Scientist: The target is a putative NADH dehydrogenase from Actinomycetota, or possibly one domain of it: MSEPTSEEAPERMTIVAWSGDLDKMWPTLILGSTGAAYGMRTTIFFTFWGLFPLVRDDVRITGKNTMTKALAGMNRPGISHMKLSKLQMAGAGPWMMKKLARDDKVTDPKELLDMCLELDVNLWPCEMTMEMLGLRQDQLIDGVGTPVGAATALSEMSKSQINLFI

The starting antibody Fv, numbered sequentially along each chain, is: VH: EVQLVQSGAEVKKPGASVKVSCKASGYISNANRAHWVRQAPGQGLEWIGGIVPLAGRTYYRRKFQGRVTMTADTSTSTVYMELSSLRSEDTAVYYCARESKDKGTQFYLIDYWGQGTLVTVSS VL: DVQVTQSPSSLSASVGDRVTITCRSSQSYRELRRKADYSWYLHKPGKAPQLLIYDDTRRASGVPDRFSGSGSGTDFTLTISSLQPEDFATYYCLQELKNDYTFGQGTKVEIK

Predicted structure:
């Protein structure tokens, strides 16, 4: 790796990840892990359906009432259950996308999430989303921070040179 | 359980250079920053600069740009600060410090400090 | 360059007193455009600095409850609610802003 410059290179990056779709979460995790590898303090704030990839794959029927259970059933939690925003084709779309990535040696989302954990990327679950869907911290993967609110996320964004909403 | 051990005291003449090392025992992520801070006799603490060991990315206080070079050897968990063109005003105790991340809150804090290295610059 | 000024520069106090130290940045809230982070350190001669408060208000692990941090904008405050014998030391605030770290000049807390 060449010597980095010491001048005004970005020091912090914050990504708001609101979608759990495969084609949106994949670039989120690519940018998160890449930012950390380049020496940036990197935070991903997972909110709404973007929180579901942080839920353990073995968790079923998320929610504390009938409405939230129905919403969670329609959009299964877990990083291995992500759908595409387009070309879902009853699961054939996600399968084809993952196969293309394997054939081209592109790191898949689970591997990228593990890299984010290894590189100390801040994985911040949205407190309001967890309350709304009845999620508990023990249903999330290991290494995720305690839930945070929008004020904390905005405070981190105000310190960041790169802010993305994906 | 992280301990930072710095190299020993040094005496230098004006115009020379000094290189201070700081080795971590125990685990600190190479993605976490290392910092160098000094205190001249009778003066307060002064931040010199920092480095992210994994990326080799450096940040120097403007006052020291051109005279300071910070490097890291991730295989030995050691960071270095070299200060050139020394003056008598550079006489100080030089501290290394390392950031960690609070696992619960995931905020960064500078909570590990070395014992300090006295650098004396005299003619 | 940003300057960070502590007030007071020194003070004398007795065990049990409430002590307040203020840290102020030379740049106004409007000029900063970005929120800075403040931390507080305790430093005794011959020892390394010890972290007390980080991220403006959070106590570091093992730091007693008598230490608290507060503030907004360009003014940040360390409060020691009931001074103990081990608290006589020099205190420094540290501002982090845009990859730059600036210590205040220090506040020496002496026994009366």
């Amino acid at each position: 790796m060449s010597e980095p410059t010491s001048e005004e290179a970005p020091e912090r990056m914050t990504i708001v990840a609101w979608s759990g779709d495969l084609d949106k979460m994949w670039p989120t995790l690519i940018l998160g892990s890449t930012g950390a590898a380049y020496g940036m303090r990197t935070t991903i704030f997972f909110t709404f359906w973007g929180l579901f990839p942080l839920v353990r794959d073995d968790v079923r029927i998320t929610g504390k009432n009938t409405m939230t259970k129905a919403l969670a059933g329609m959009n299964r939690p877990g990083i291995s259950h992500m759908k595409l925003s387009k070309l879902q084709m009853a699961g054939a779309g996600p399968w084809m996308m993952k196969k293309l990535a394997r054939d081209d040696k592109v790191t898949d989302p689970k591997e990228l999430l593990d890299m984010c954990l290894e590189l100390d990327v801040n994985l911040w679950p949205c407190e309001m989303t967890m309350e709304m869907l009845g999620l508990r911290q023990d249903q999330l993967i290991d290494g995720v921070g305690t839930p945070v609110g929008a004020a904390t996320a905005l405070s981190e964004m105000s310190k960041s040179q790169i802010n993305l909403f994906i | 359980e992280v301990q930072l051990v710095q190299s020993g005291a040094e005496v230098k003449k004006p115009g020379a250079s000094v290189k201070v090392s700081c080795k971590a025992s125990g685990y600190i992520s190479n993605a976490n920053r290392a910092h160098w801070v000094r205190q001249a006799p009778g003066q307060g603490l002064e931040w010199i600069g920092g480095i992210v060991p994994l990326a080799g990315r450096t940040y120097y206080r403007r006052k020291f740009q051109g005279r300071v070079t910070m490097t890291a050897d991730t295989s030995t968990s050691t960071v270095y600060m070299e200060l050139s063109s020394l003056r008598s005003e550079d006489t100080a105790v030089y501290y290394c410090a390392r950031e960690s991340k609070d696992k619960g809150t995931q905020f960064y804090l500078i909570d590990y400090w070395g014992q300090g290295t006295l650098v004396t610059v005299s003619s | 360059d940003v300057q960070v000024t502590q007030s007071p520069s020194s003070l004398s106090a007795s065990v049990g007193d409430r002590v307040t130290i203020t840290c102020r940045s030379s740049q106004s809230y409007r000029e900063l455009r970005r929120k800075a982070d403040y931390s507080w350190y305790l430093h005794k001669p011959g020892k390394a600095p010890q972290l007390l408060i980080y991220d403006d208000t959070r106590r570091a692990s093992g730091v007693p409850d008598r230490f608290s941090g507060s503030g907004s904008g360009t003014d940040f405050t360390l409060t020691i609610s009931s001074l103990q014998p081990e608290d006589f030391a020099t205190y420094y605030c540290l501002q982090e802003l845009k990859n730059d770290y600036t210590f205040g000049q220090g506040t020496k807390v002496e026994i009366k």

Every structure and binding outcome here comes from computation rather than measurement.

The first variant is heavy-chain Q106T. Gln106 lies against the target's Asn122, Trp124 and Gly145, and hydrogen-bonds to Asn122 and the backbone of Leu123 and Gly143. Does Q106T make this antibody a better binder?

Colleague: No, it's predicted to be no different. Thr106 loses those hydrogen bonds but still rests on the target's Asn122 and Trp124, and now meets Glu156. That new contact may offset some of the loss. The baseline, our best design so far, keeps Gln106.

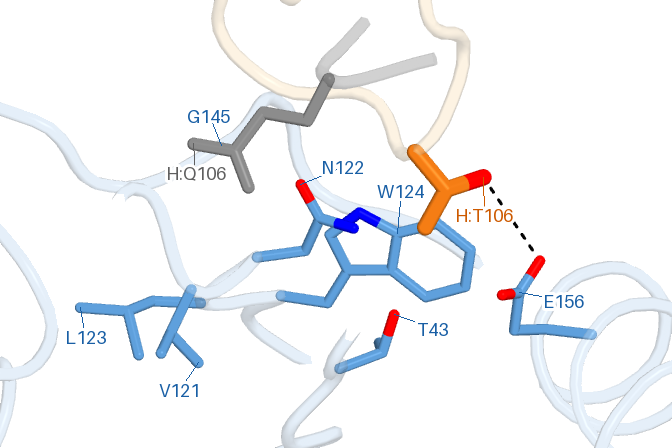
Heavy-chain Q106T near target Asn122, Trp124 and Glu156, with the old side chain gray, the new one orange and target residues blue. Here and below, any dashes link polar atoms that lie close in one sampled model; a bond that most other predictions lack is treated as absent in the text.

Scientist: Heavy-chain Gly56, in CDR-H2, has no stable contact with the target. What is the impact of G56Y on binding strength?

Colleague: Predicted binding strength is unaffected. Tyr56 finds no lasting partner either, and neighboring heavy-chain Arg57 loses its bond to the backbone of target Pro10. The ring seems to add nothing useful, so glycine stays.

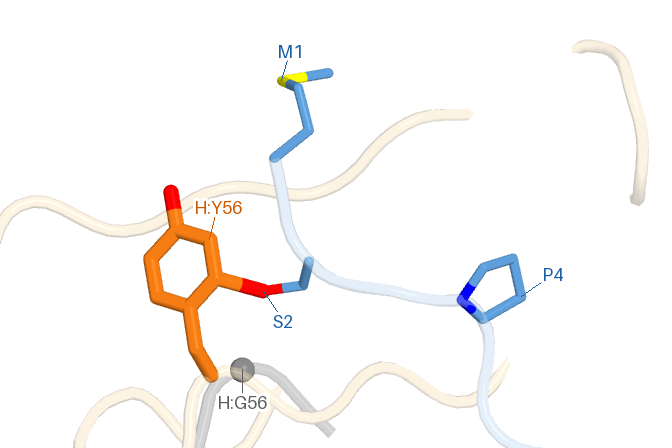
Heavy-chain G56Y with target Met1, Ser2 and Pro4.

Scientist: Light-chain Asn99, in CDR-L3, touches the target's Glu11 and hydrogen-bonds to the backbone of Ala9. Up, down, or flat: how does N99M affect binding?

Colleague: Up, in the predictions, and N99M joins the baseline. Met99 keeps the Glu11 contact but gives up the Ala9 bond. Light-chain Glu96 and Tyr101 also lose their links to target Arg41, and heavy-chain Lys101 loses its bond to target Val121. With so many losses, the contacts don't explain the gain.

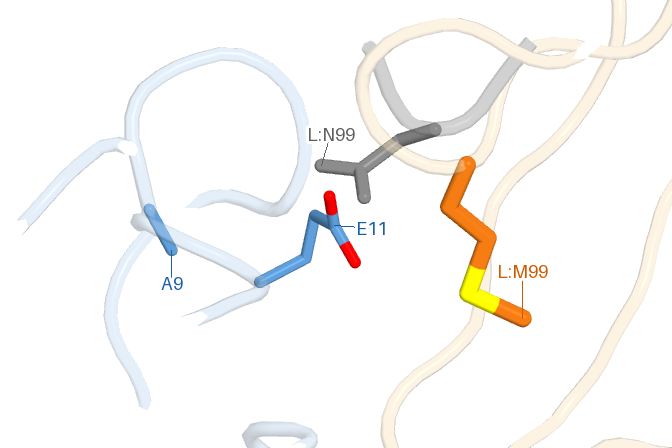
Light-chain N99M with target Ala9 and Glu11.

Scientist: Heavy-chain Glu99, in CDR-H3, forms a salt bridge with the target's Arg41. Is binding better after E99D, or not?

Colleague: Better, yes, as modelled. Asp99 holds the same salt bridge with a side chain one carbon shorter. Heavy-chain Arg33 now settles against target Arg41, although heavy-chain Arg57 loses its bond to target Ala9. The shorter acid may allow a closer fit around Arg41 while still balancing its charge. E99D is carried forward.

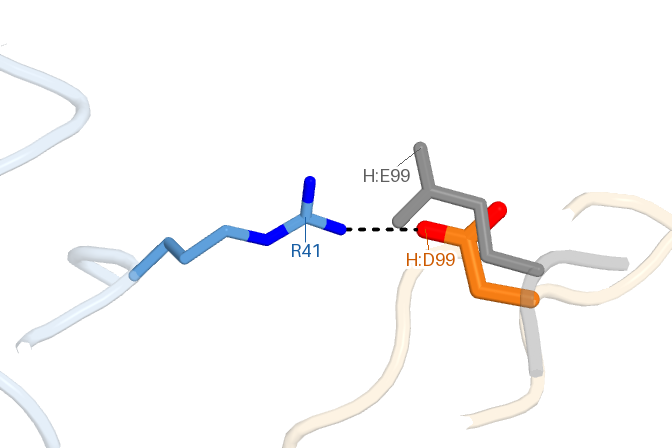
Heavy-chain E99D with target Arg41.

Scientist: In this baseline, heavy-chain Ser29 of CDR-H1 only grazes the target's Asp120. Does S29N hurt binding?

Colleague: No, computed binding is essentially unchanged. The longer Asn29 leans on Asp120 and hydrogen-bonds to the backbone of target Glu118. Polar groups must shed water to pair up, which may cancel the benefit of the new bond. The baseline keeps serine.

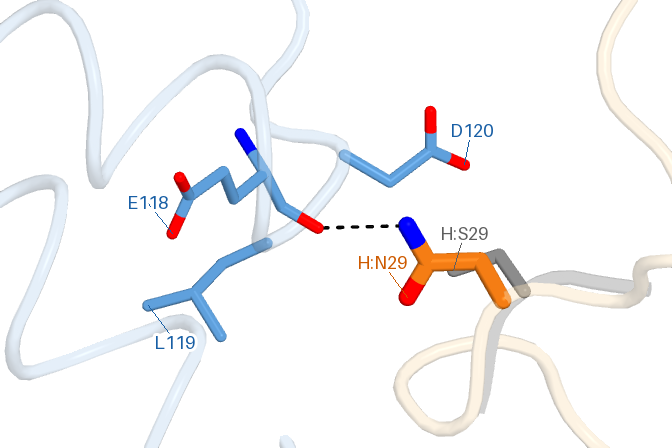
Heavy-chain S29N with target Glu118, Leu119 and Asp120.

Scientist: Heavy-chain Lys101, in CDR-H3, sits against the target's Asp120, forms a salt bridge with it and hydrogen-bonds to its backbone. It also bonds to target Asn122. What does K101T do to binding?

Colleague: It greatly weakens predicted binding. The variant cannot be placed reliably on the target, so its contacts are unknown. Threonine is short and uncharged, and probably cannot replace an amine that both balances an acid and donates hydrogen bonds. Lys101 stays.

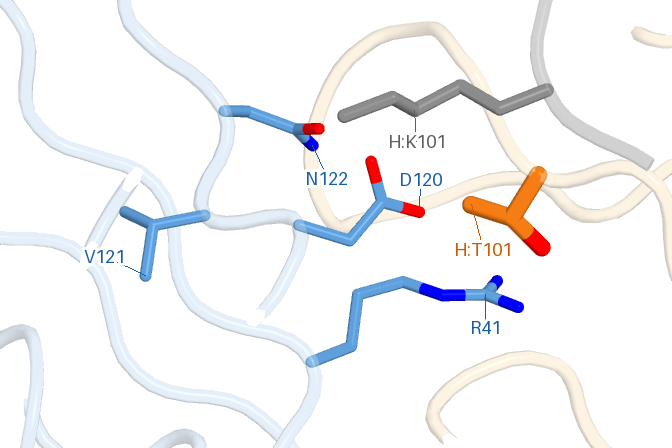
Heavy-chain K101T overlaid on the baseline pose, with target Arg41, Asp120 and Asn122.

Scientist: Heavy-chain Arg57, in CDR-H2, rests on the target's Tyr38 and hydrogen-bonds to the backbone there and at Pro10. Does R57L make this a better binder?

Colleague: No, a far worse one by prediction, and again no trustworthy arrangement of the complex emerges. Leucine's side chain cannot donate hydrogen bonds to backbone carbonyls, so the likely problem is the loss of a long, positively charged donor. The baseline keeps Arg57.

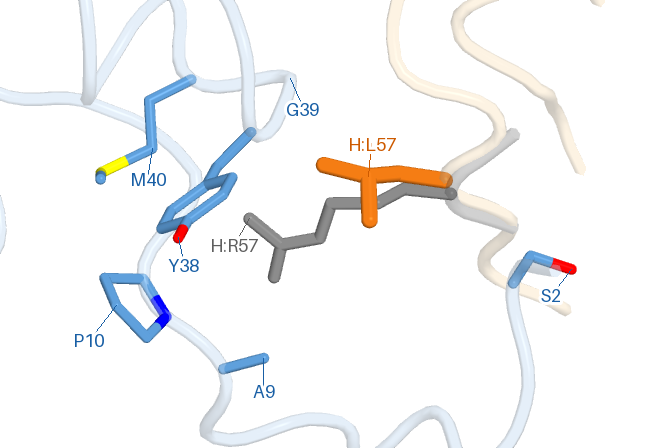
Heavy-chain R57L overlaid on the baseline pose, with target Ala9, Pro10 and Tyr38.

Scientist: Back to heavy-chain Gln106 in CDR-H3, which still contacts the target's Asn122, Trp124 and Gly145 and bonds to the backbone of Leu123 and Gly143. What impact does Q106L have on binding strength?

Colleague: Modelled binding strength decreases sharply, so glutamine remains. Leu106 touches the same three residues but makes neither hydrogen bond. That alone is an incomplete explanation, because threonine also loses those bonds without a penalty. Perhaps a small polar group is tolerated beside this stretch of backbone, whereas a bulkier hydrocarbon shuts out water and offers no bond in return. The two mutations are made on different baselines, which could also matter.

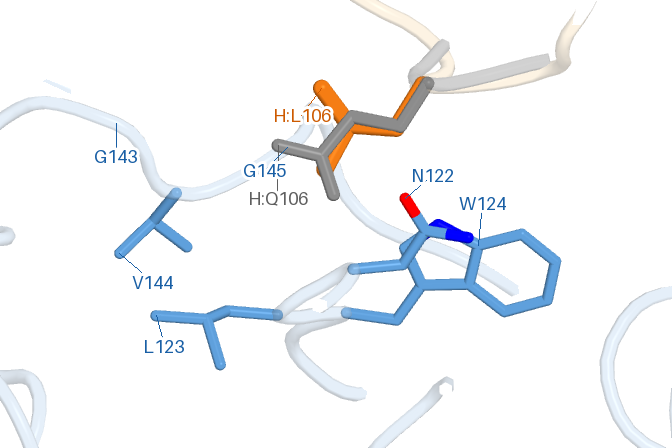
Heavy-chain Q106L with target Asn122, Leu123, Trp124, Gly143 and Gly145.

Scientist: Heavy-chain Asn32, in CDR-H1, makes only slight contact with the target's Asp120. Does N32V send binding up, down, or leave it flat?

Colleague: Down, the predictions say. Val32 presses on Asp120, but three other heavy-chain contacts disappear: Arg33 with target Arg41, Leu54 with target Leu119, and the Arg57 bond to target Tyr38. A branched, nonpolar side chain may suit the acid poorly and shift the nearby loops. Asn32 stays.

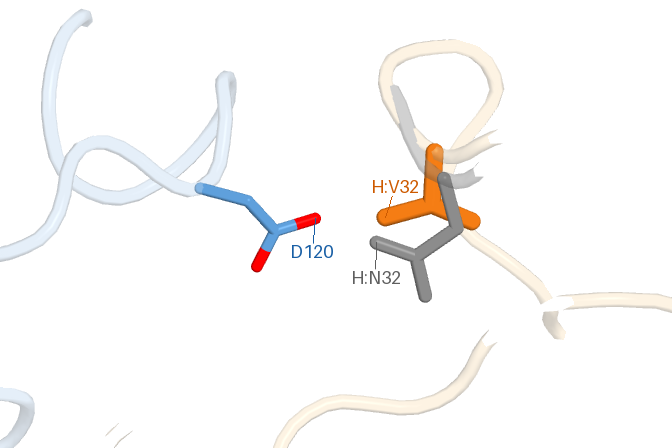
Heavy-chain N32V with target Asp120.

Scientist: Light-chain Lys98, in CDR-L3, just brushes the target's Glu11 and Gln161. Is binding better after K98G, or not?

Colleague: Yes, it's expected to be better, and K98G enters the baseline. Gly98 itself hardly meets Glu11, but light-chain Arg34 gains a salt bridge to that residue and a bond to the backbone of target Lys159. Heavy-chain Arg57 regains its bond to target Ala9, and light-chain Glu96 no longer sits close to the like-charged Glu11. Removing the lysine may give its neighbors the room or flexibility to pair their charges better.

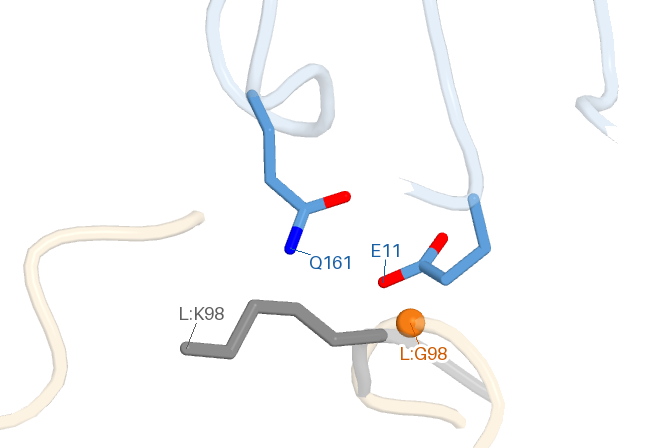
Light-chain K98G with target Glu11 and Gln161.

Scientist: Light-chain Tyr29, in CDR-L1, has a marginal contact with the target's Ser158. Does Y29R hurt binding?

Colleague: No, predicted binding is about the same. Arg29 makes no persistent contact, which suggests the tyrosine contributes little to the interface. The baseline is unchanged.

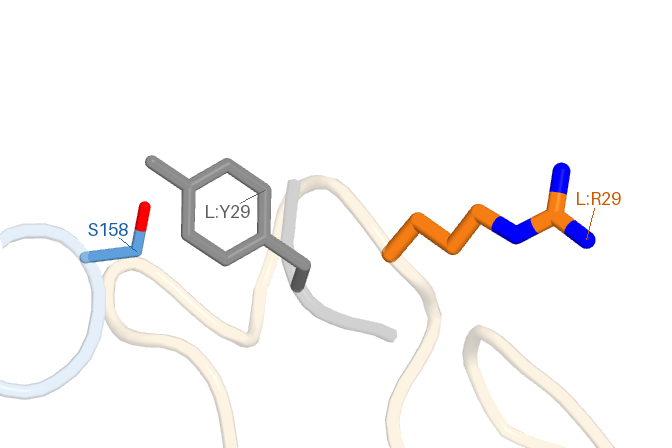
Light-chain Y29R with target Ser158.

Scientist: In the same loop, light-chain Arg34 has its salt bridge to target Glu11, its bond to the Lys159 backbone and a contact with Gln161. What does R34Y do to binding?

Colleague: It weakens binding in the model. Tyr34 lies along the target's Lys159, Ser160 and Gln161, but makes neither the salt bridge nor the hydrogen bond. Light-chain Lys35 also loses a bond to target Ser155. The ring's broader contact apparently cannot repay those polar interactions, so Arg34 stays.

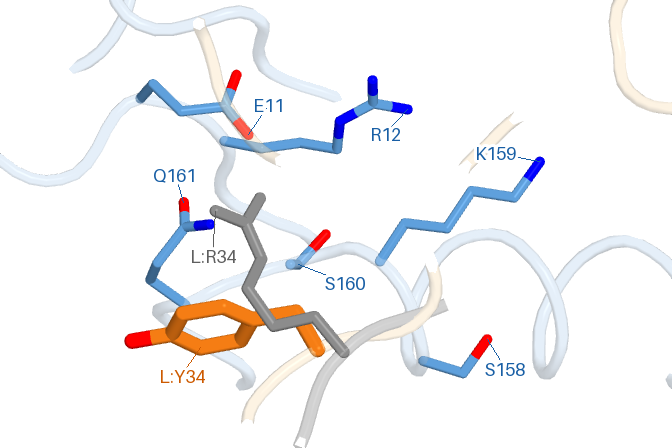
Light-chain R34Y with target Glu11, Lys159, Ser160 and Gln161.

Scientist: Heavy-chain Arg57 now bonds to the target backbone at Ser6, Ala9, Pro10 and Tyr38, and touches Gly39. Does R57K make this a better binder?

Colleague: No, it's computed to be no different. Lys57 lies against Tyr38 and keeps only the bond to that residue, while heavy-chain Thr58 loses its bond to target Ser6. Set beside leucine, this suggests that a long, positive donor reaching Tyr38 matters more than the full network of bonds. Arginine remains in the baseline.

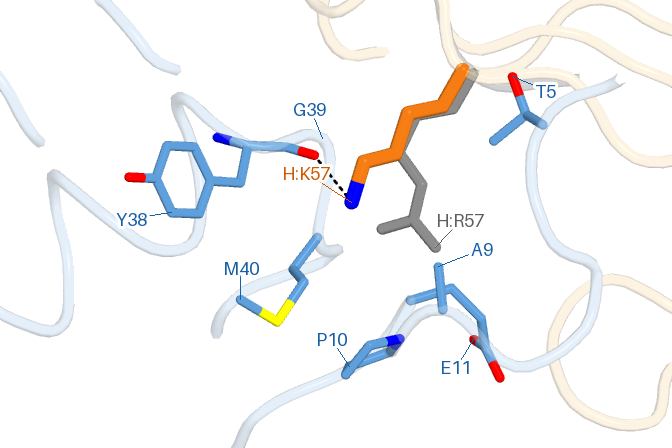
Heavy-chain R57K with target Ala9, Pro10, Tyr38 and Gly39.

Scientist: Light-chain Tyr29 still only skims the target's Ser158. What is the impact of Y29D on binding strength?

Colleague: Expected binding strength is unaffected, and tyrosine stays. Asp29 has no stable partner. Heavy-chain Arg57 loses its bonds to target Ala9 and Pro10, and light-chain Lys35 its bond to target Ser155, at no evident cost. Position 29 accepts either charge, probably because it lies at the edge of the interface.

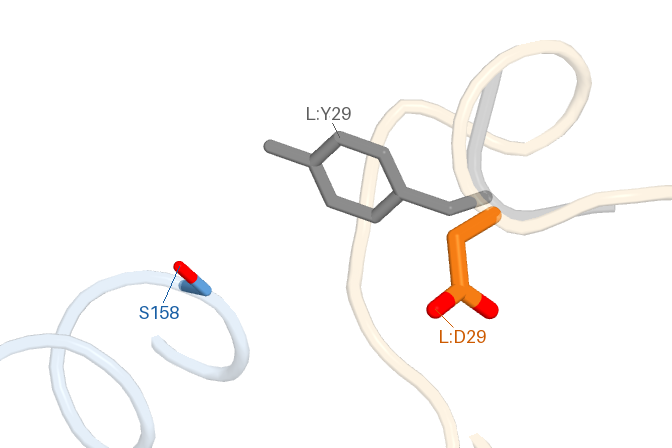
Light-chain Y29D with target Ser158.

Scientist: Heavy-chain Thr58, in CDR-H2, uses its own backbone to hydrogen-bond to the target's Ser6. Up, down, or flat for T58Q?

Colleague: Flat, by prediction. Gln58 keeps that bond, while heavy-chain Arg57 gains contact with target Tyr38 and loses its bond to Ala9. A bond made through the backbone plausibly depends little on the side chain. The baseline keeps threonine.

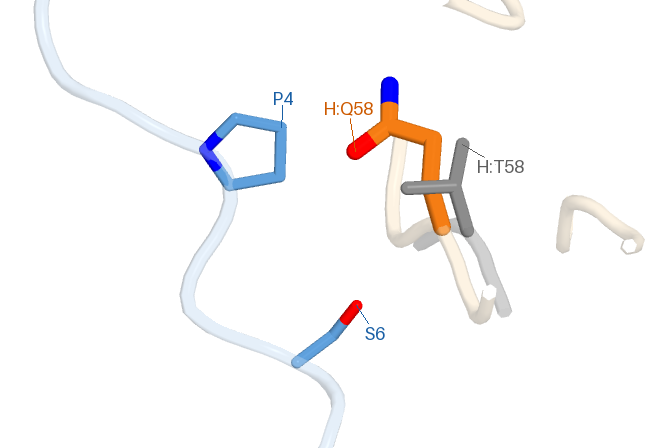
Heavy-chain T58Q with target Pro4 and Ser6.

Scientist: Which design ranks highest overall?

Colleague: The one combining heavy-chain E99D with light-chain K98G and N99M. It is predicted to bind far better than the start, with a confidently modelled interface: VH: EVQLVQSGAEVKKPGASVKVSCKASGYISNANRAHWVRQAPGQGLEWIGGIVPLAGRTYYRRKFQGRVTMTADTSTSTVYMELSSLRSEDTAVYYCARDSKDKGTQFYLIDYWGQGTLVTVSS VL: DVQVTQSPSSLSASVGDRVTITCRSSQSYRELRRKADYSWYLHKPGKAPQLLIYDDTRRASGVPDRFSGSGSGTDFTLTISSLQPEDFATYYCLQELGMDYTFGQGTKVEIK

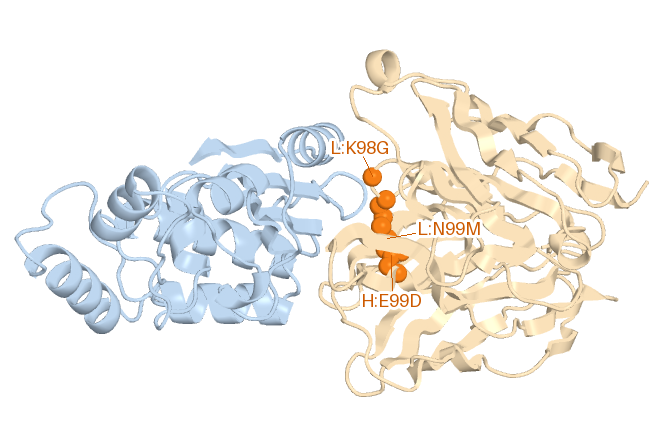
The whole final complex, with the target pale blue, the binder pale orange and side chains that differ from the start as orange spheres.

Scientist: So what does this target want from a binder?

Colleague: The predictions favor polar side chains that reach its charges and exposed backbone. On the heavy chain, that means lysine at 101 for target Asp120 and Asn122, arginine or lysine at 57 for the Tyr38 backbone, and the shorter acid, aspartate, at 99 for Arg41. Beside target Trp124, heavy-chain 106 favors glutamine, with threonine tolerated in the starting design.

On the light chain, they favor arginine at 34 for target Glu11 and the Lys159 backbone, glycine at 98, and methionine at 99, though the reason for methionine is unclear. In the final model, light-chain Asp37 and Asp55 also pair with target Lys159, and light-chain Glu96 with target Arg12 and Arg41, but no variant tests them.

The mutations at heavy-chain 29, 56 and 58 and light-chain 29 make little predicted difference. The changes to avoid are threonine in place of heavy-chain Lys101, and nonpolar or aromatic replacements for polar residues: leucine at heavy-chain 57 or 106, valine at heavy-chain 32, and tyrosine at light-chain 34.